# Side-chain swaps in a minibinder for an SRPBCC family protein

The starting design is a 69-residue minibinder that lays its fourth strand along an edge strand of the target, an SRPBCC family protein from Microbacteriaceae. All structures and outcomes here are computed, and no affinity has been measured.

Target sequence: MPKSAPSDRPSRHTVLRSYAGEIHAEPGAVYAAIKRRLTPPDPDVTRFTADDAERLLVVQGGWWYRGEYRVLPVDGGSRIEHELLNVAGPLHFLGGFAARASVRQSAHVFGRLLTELAAELEA

Starting binder: MEYLYVKLNSGIAKARVLSIEKDEELGLYYLTAETEEGTPTQIAFPEPKSAEEIKKRFIDFYRDLEDRR

In silico complex, binder last:
């Protein structure tokens, strides 16, 4: 079983990037598709929590990485909100430095997710 | 100066619109904004929409909270 991620953000955190986009599909279907994609292949490395009632998905590594996804209903479909956080503890500043490559790729990673969800669900 | 509202750290933040850029590989457009604290936020959309259309959707979603101040 995957190890659970903390549902609440750790007290020490920095939001590195914030993203939003819309998919023309039911929120439940969009949430399920994101949940399937985020379920970690290696539960010993990556912690994962799904809050189905809030349609919130959390992925957290052992050091600095925390990713949050939330799906909200809007007219005509769903809004997806994604935040990338540095949650490193006592060495927080080093976490920010280590995150630079992920930050550089994060817009493209989010955009790919949207494109794939649209292809899967907006048919 | 154009602004929109974004959700950060469980709160709503006002962000200044900086640019719209295209990711040619994905064919998506990104509206980039920055909060007063310097946090970048981006909204992705599939077609070349005006910044006003994007702002309206995000401003209307969070405007009620700002207008109650």

Binder Pro40, Gln42 and Ala44 form backbone hydrogen bonds with target Ser18 and Ala20. On one side, binder Asp23, Glu25, Leu26, Leu28 and Tyr30 meet the target helix around His108 and Gly111. On the other, the binder's helix covers the target sheet and forms a salt bridge from Arg57 to target Glu22. Every swap is in the binder and is made on the running best, initially this design.

## 1. Position 28

Changing leucine 28 to valine is predicted to weaken binding. Leu28 packs against target Gly111, and the variant has no reliable placement. Glycine offers no side chain, so the shorter valine may be unable to reach the helix surface.

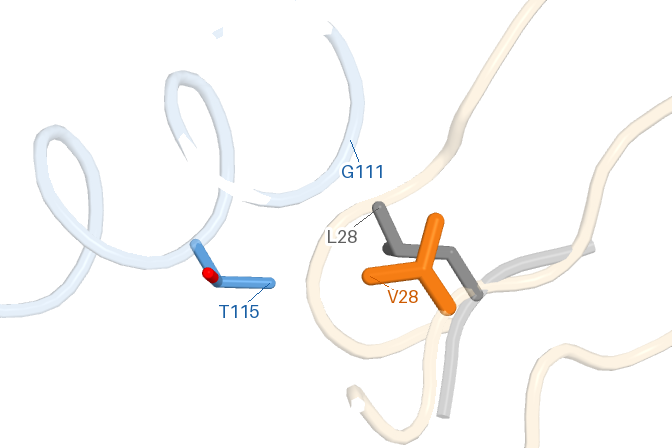
Leucine 28 to valine near target Gly111 and Thr115, with the old side chain gray, the new one orange and target residues blue. Here and below, any dashes link polar atoms that lie close in one sampled model; some don't hold up in repeat predictions, and the text doesn't count them.

## 2. Positions 9 and 58

With asparagine 9 to tyrosine and phenylalanine 58 to leucine, the variant ranks lower. Loop residue Asn9 hydrogen-bonds to target His13, while helical Phe58 rests on target Ala20 and Arg79. The docking becomes uncertain, and either the bulkier loop residue or the lost ring could be responsible.

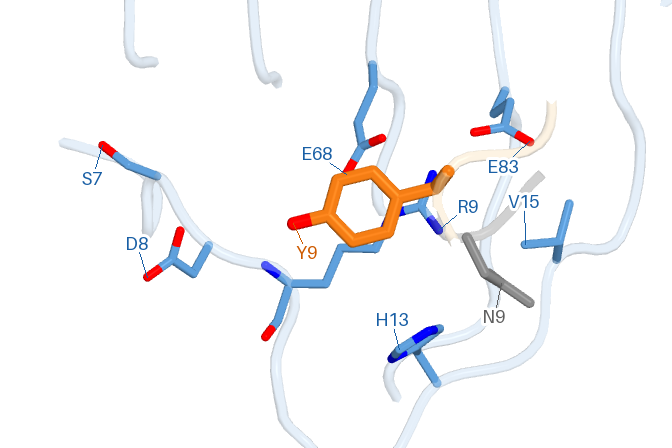
Asparagine 9 to tyrosine, overlaid on the earlier pose, near target Arg9, His13 and Glu83.

## 3. Positions 23, 26 and 42

Aspartate 23 to methionine, leucine 26 to isoleucine and glutamine 42 to arginine together score below the running best. Asp23 hydrogen-bonds to target His108, Leu26 lies against the same helix, and Gln42 touches target Tyr19. Methionine lacks aspartate's carboxylate, but without a dependable model the swaps cannot be separated.

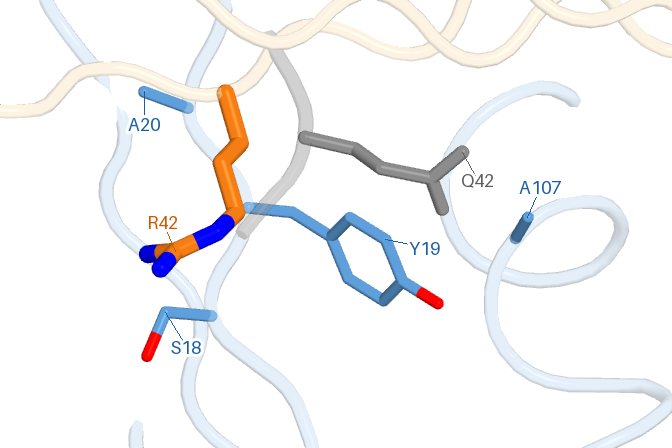
Glutamine 42 to arginine beside target Ser18, Tyr19 and Ala20.

## 4. Positions 9 and 57

The predicted effect of asparagine 9 to lysine with arginine 57 to lysine is negative. The original residues engage target His13 and Glu22, respectively. Lysine preserves the charge at 57 and adds one at 9, but the complex is too uncertain to show which matters.

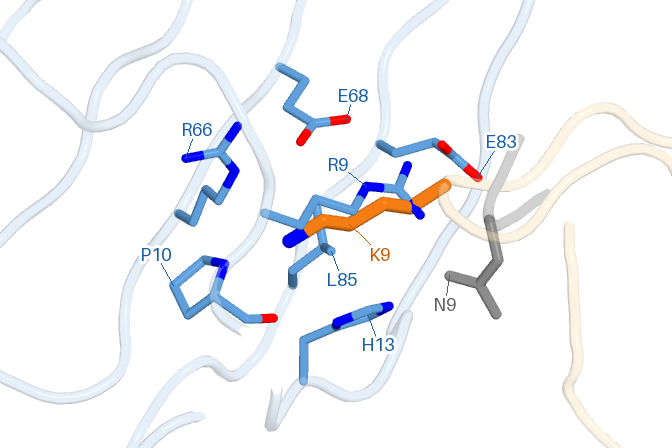
Asparagine 9 to lysine, overlaid on the earlier pose, near target Arg9, His13 and Glu83.

## 5. Positions 23 and 58

A variant combining aspartate 23 to glutamine and phenylalanine 58 to valine is predicted to bind worse. It finds no settled position. Removing the charge beside target His108 or shrinking the side chain over target Ala20 could each contribute.

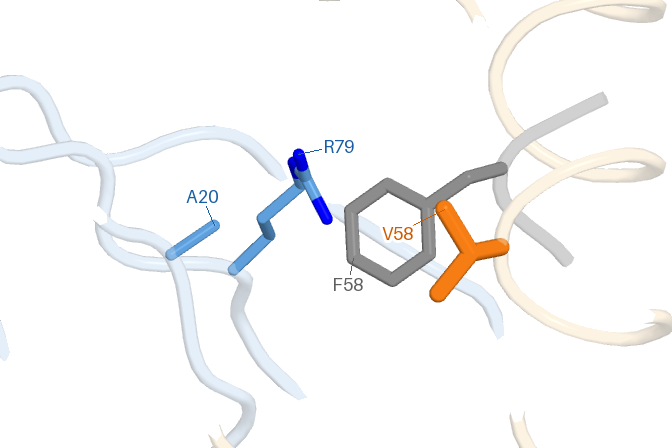
Phenylalanine 58 to valine beside target Ala20 and Arg79.

## 6. Positions 42, 44 and 57

Glutamine 42 to asparagine, alanine 44 to glycine and arginine 57 to glycine give a lower-ranking variant. Gln42 and Ala44 pair with the target strand, and Arg57 reaches target Glu22. No trustworthy arrangement emerges, perhaps because flexible glycines loosen the binder's strand and helix.

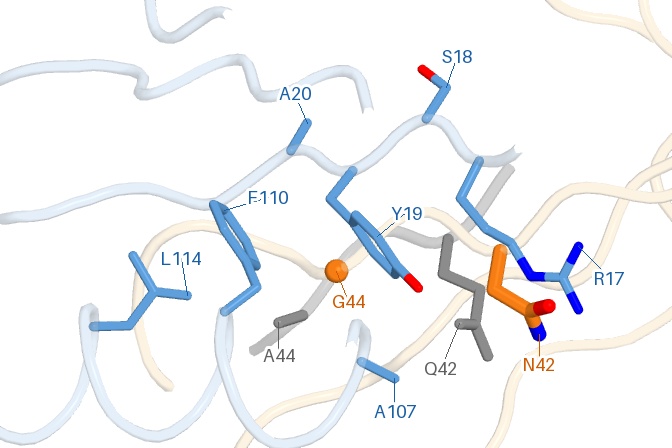
Glutamine 42 to asparagine and alanine 44 to glycine, overlaid on the earlier pose, along target Arg17 to Ala20.

## 7. Position 40

Swapping proline 40 to isoleucine is predicted to improve binding. Like proline, Ile40 packs on target Arg17 and pairs with the Ser18 backbone, and binder Asn9 now touches target Arg9. Since the local contacts are unchanged, the gain may reflect isoleucine's greater preference for strands. Ile40 joins the running best.

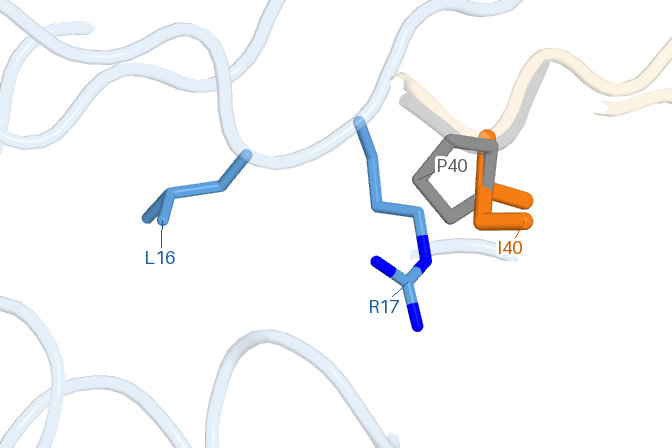
Proline 40 to isoleucine beside target Leu16 and Arg17.

## 8. Positions 8, 29 and 51

Leucine 8 to threonine, tyrosine 29 to lysine and alanine 51 to glutamate score far below the running best. Leu8 only grazes target Ser18 and Glu83, and the other two make no lasting contact. The variant cannot be placed reliably, possibly because the binder's own fold suffers.

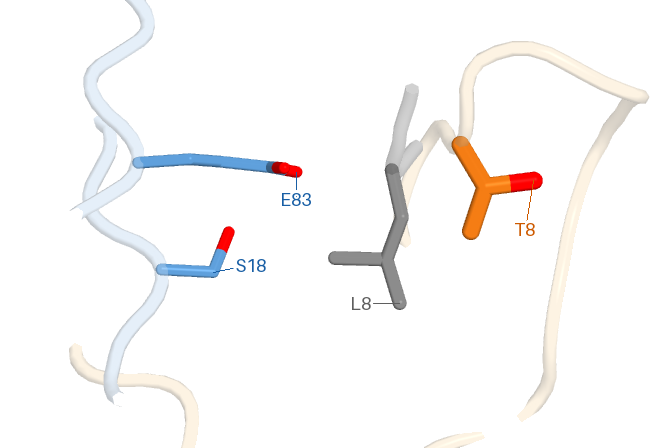
Leucine 8 to threonine, overlaid on the earlier pose, near target Ser18 and Glu83.

## 9. Positions 15 and 50

Pairing alanine 15 to leucine with serine 50 to proline has a negative predicted effect. Neither position holds a target contact before or after, so the cause is probably indirect. Binder Thr41 loses its hydrogen bond to target Ser18 and binder Asn9 leaves target Arg9, although binder Lys7 gains a bond to target Arg79.

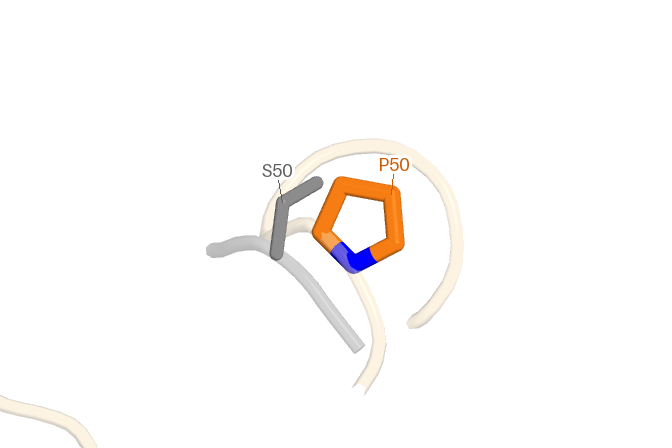
Serine 50 to proline, with no target residue close enough to draw.

## 10. Positions 21 and 29

With glutamate 21 to glycine and tyrosine 29 to lysine, the variant ranks far lower and its placement is unresolved. Neither strand position normally engages the target. Lys29 also appears in variant 8, suggesting that Tyr29 supports the fold, though it is never changed alone.

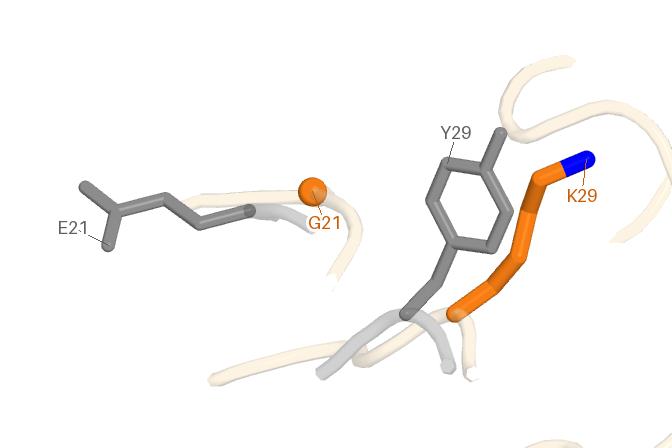
Glutamate 21 to glycine and tyrosine 29 to lysine, with no target residue close enough to draw.

## 11. Positions 41 and 43

Threonine 41 to lysine plus isoleucine 43 to tryptophan scores above the running best. Lys41 hydrogen-bonds to target Ser18, whose backbone Thr41 previously bound. The larger Trp43 extends beyond target Ala20 to Glu22 and Arg79.

The binder shifts, bringing its Glu47 to target His24 and its Phe61 onto target Tyr19 and Ala20, while its Asp23 releases target His108. Either swap could drive the gain, and both are carried forward.

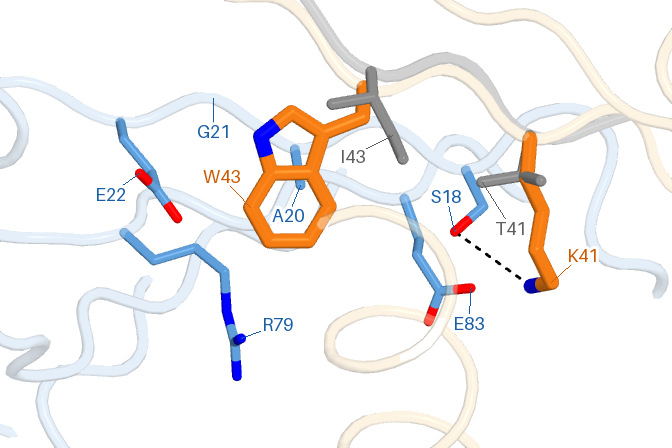
Isoleucine 43 to tryptophan and threonine 41 to lysine near target Ser18, Ala20, Glu22 and Arg79.

## 12. Positions 41, 50 and 67

Lysine 41 to threonine, serine 50 to proline and aspartate 67 to asparagine are together predicted to bind far worse. Thr41 bonds to the backbone of target Ser18 without lysine's packing, and the other positions remain off the interface. The binder moves, with its Trp43 leaving target Glu22 and Arg79 and its Glu47 leaving His24. Losing Lys41 may matter, but so may Pro50, shared with variant 9.

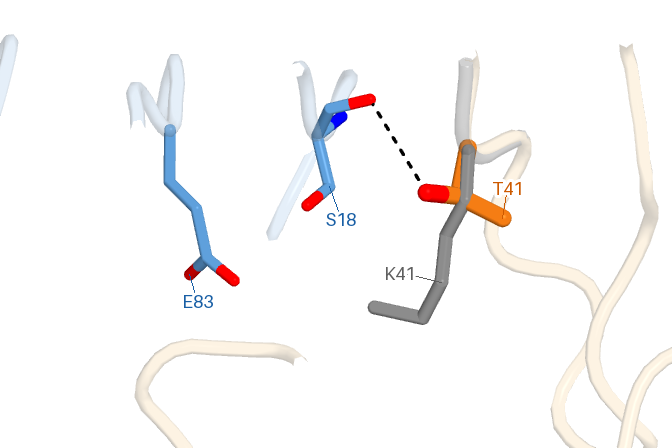
Lysine 41 to threonine near target Ser18 and Glu83.

## 13. Position 25

Changing glutamate 25 to tyrosine has a strongly negative predicted effect and leaves the docking in doubt. This loop residue only brushes target His108, so contacts explain little. A small acid may suit this spot, close to target Arg112, better than a neutral ring.

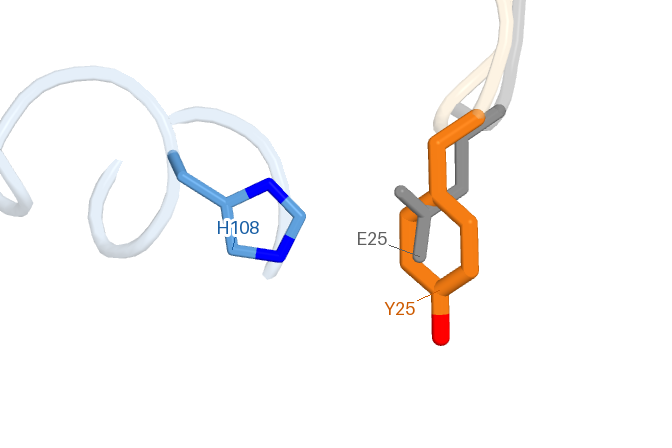
Glutamate 25 to tyrosine beside target His108.

## 14. Positions 40, 46 and 64

Isoleucine 40 to valine, proline 46 to methionine and aspartate 64 to methionine rank far lower, with no credible complex. Ile40 packs on target Arg17, Pro46 skims Glu22, and Asp64 forms a salt bridge with Arg79. Reduced packing, a looser loop and the lost charge pair are all plausible causes.

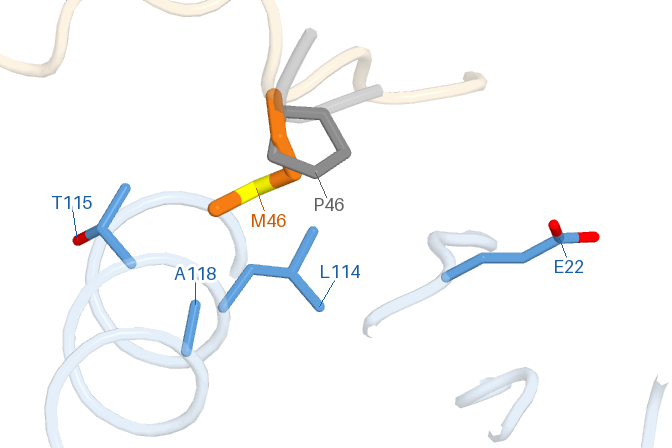
Proline 46 to methionine near target Glu22, Leu114, Thr115 and Ala118.

## 15. Position 43

Reverting tryptophan 43 to isoleucine leaves predicted binding about the same. Ile43 makes only glancing contact with target Ala20. As the binder shifts, its Glu47 loses target His24, but its Asp23 and Tyr30 regain hydrogen bonds to the target helix. The ring thus appears dispensable, pointing to Lys41 as the source of variant 11's gain. The running best keeps Trp43.

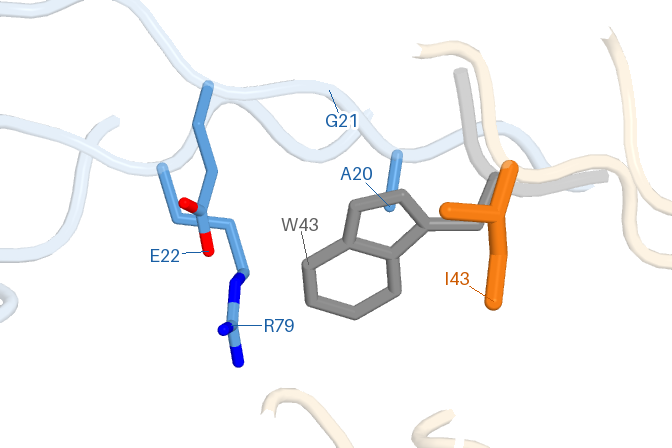
Tryptophan 43 to isoleucine near target Ala20, Glu22 and Arg79.

## 16. Positions 47, 68 and 69

Glutamate 47 to lysine, arginine 68 to isoleucine and arginine 69 to leucine yield a variant that scores far below the running best. Lys47 loses the hydrogen bond to target His24, and Ile68 loses the salt bridge to target Glu81. Binder Phe61 also gives up packing as the pose changes. These losses seem to outweigh removing positive charges near target Arg9, Arg70 and Arg79.

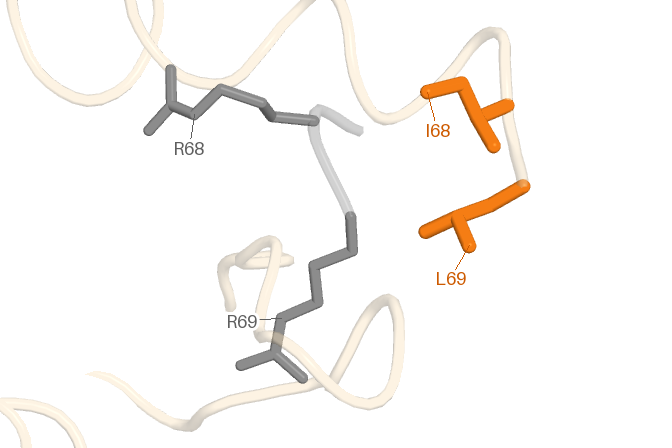
Arginine 68 to isoleucine and arginine 69 to leucine, with the old binder overlaid on the new pose and no target residue close enough to draw.

## 17. Positions 43, 51 and 57

With tryptophan 43 to isoleucine, alanine 51 to glutamate and arginine 57 to alanine, the variant is predicted to bind far better. Ile43 packs on target Ala20, Glu51 stays off the interface, and Ala57 gives up the salt bridge to target Glu22. Binder Leu26 gains a backbone hydrogen bond with target Thr115, and binder Pro46 settles against target Ile23 and Ala118.

Because Ile43 alone is neutral, the gain probably requires Glu51, Ala57 or a combination. Smaller side chains might permit closer seating, and alanine suits a helix better than the glycine in variant 6. All three swaps are kept.

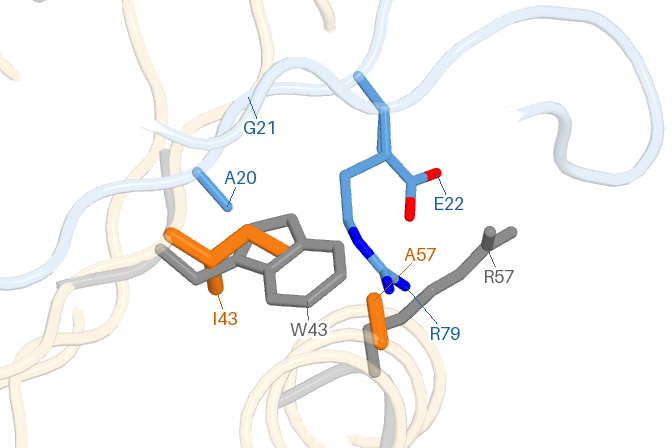
Tryptophan 43 to isoleucine and arginine 57 to alanine near target Ala20, Glu22 and Arg79.

## The resulting design

Variant 17 is the overall best. It carries Ile40, Lys41, Glu51 and Ala57, ranks far above the start, and has a confidently predicted interface.

Final binder: MEYLYVKLNSGIAKARVLSIEKDEELGLYYLTAETEEGTIKQIAFPEPKSEEEIKKAFIDFYRDLEDRR

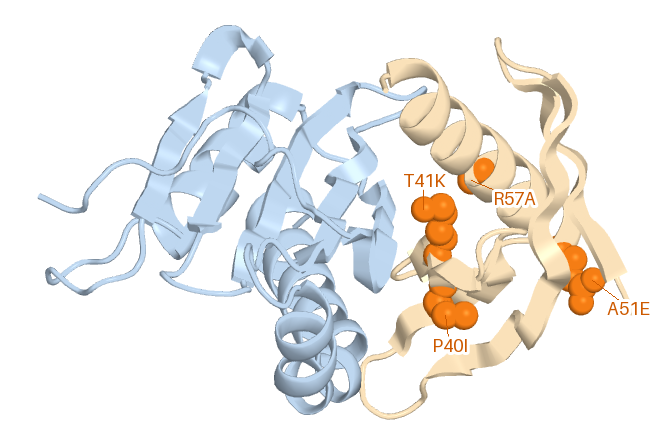
The final complex, with the target pale blue, the binder pale orange and side chains that differ from the start as orange spheres.

## What the predictions favor

The predictions favor a binder strand, residues 40 to 44, paired with target Ser18, Ala20 and Glu22. Isoleucine suits position 40, lysine suits 41, and isoleucine is sufficient at 43. Against the target helix, they favor leucine at 28 and retain Leu26 and Pro46. On the target sheet, binder Phe61 supplies broad aromatic packing, while binder Asp64 and Arg68 complement target Arg79 and Glu81. Binder Glu47 bonds to target His24, and the salt bridge from position 57 is unnecessary in the final design.

The clearest swaps to avoid are valine at 28 and tyrosine at 25, each tested alone. Lysine at 29, proline at 50, smaller residues at 58 and removal of the acids at 23, 47 or 64 or the arginine at 68 also accompany lower rankings, though only in combination with other swaps.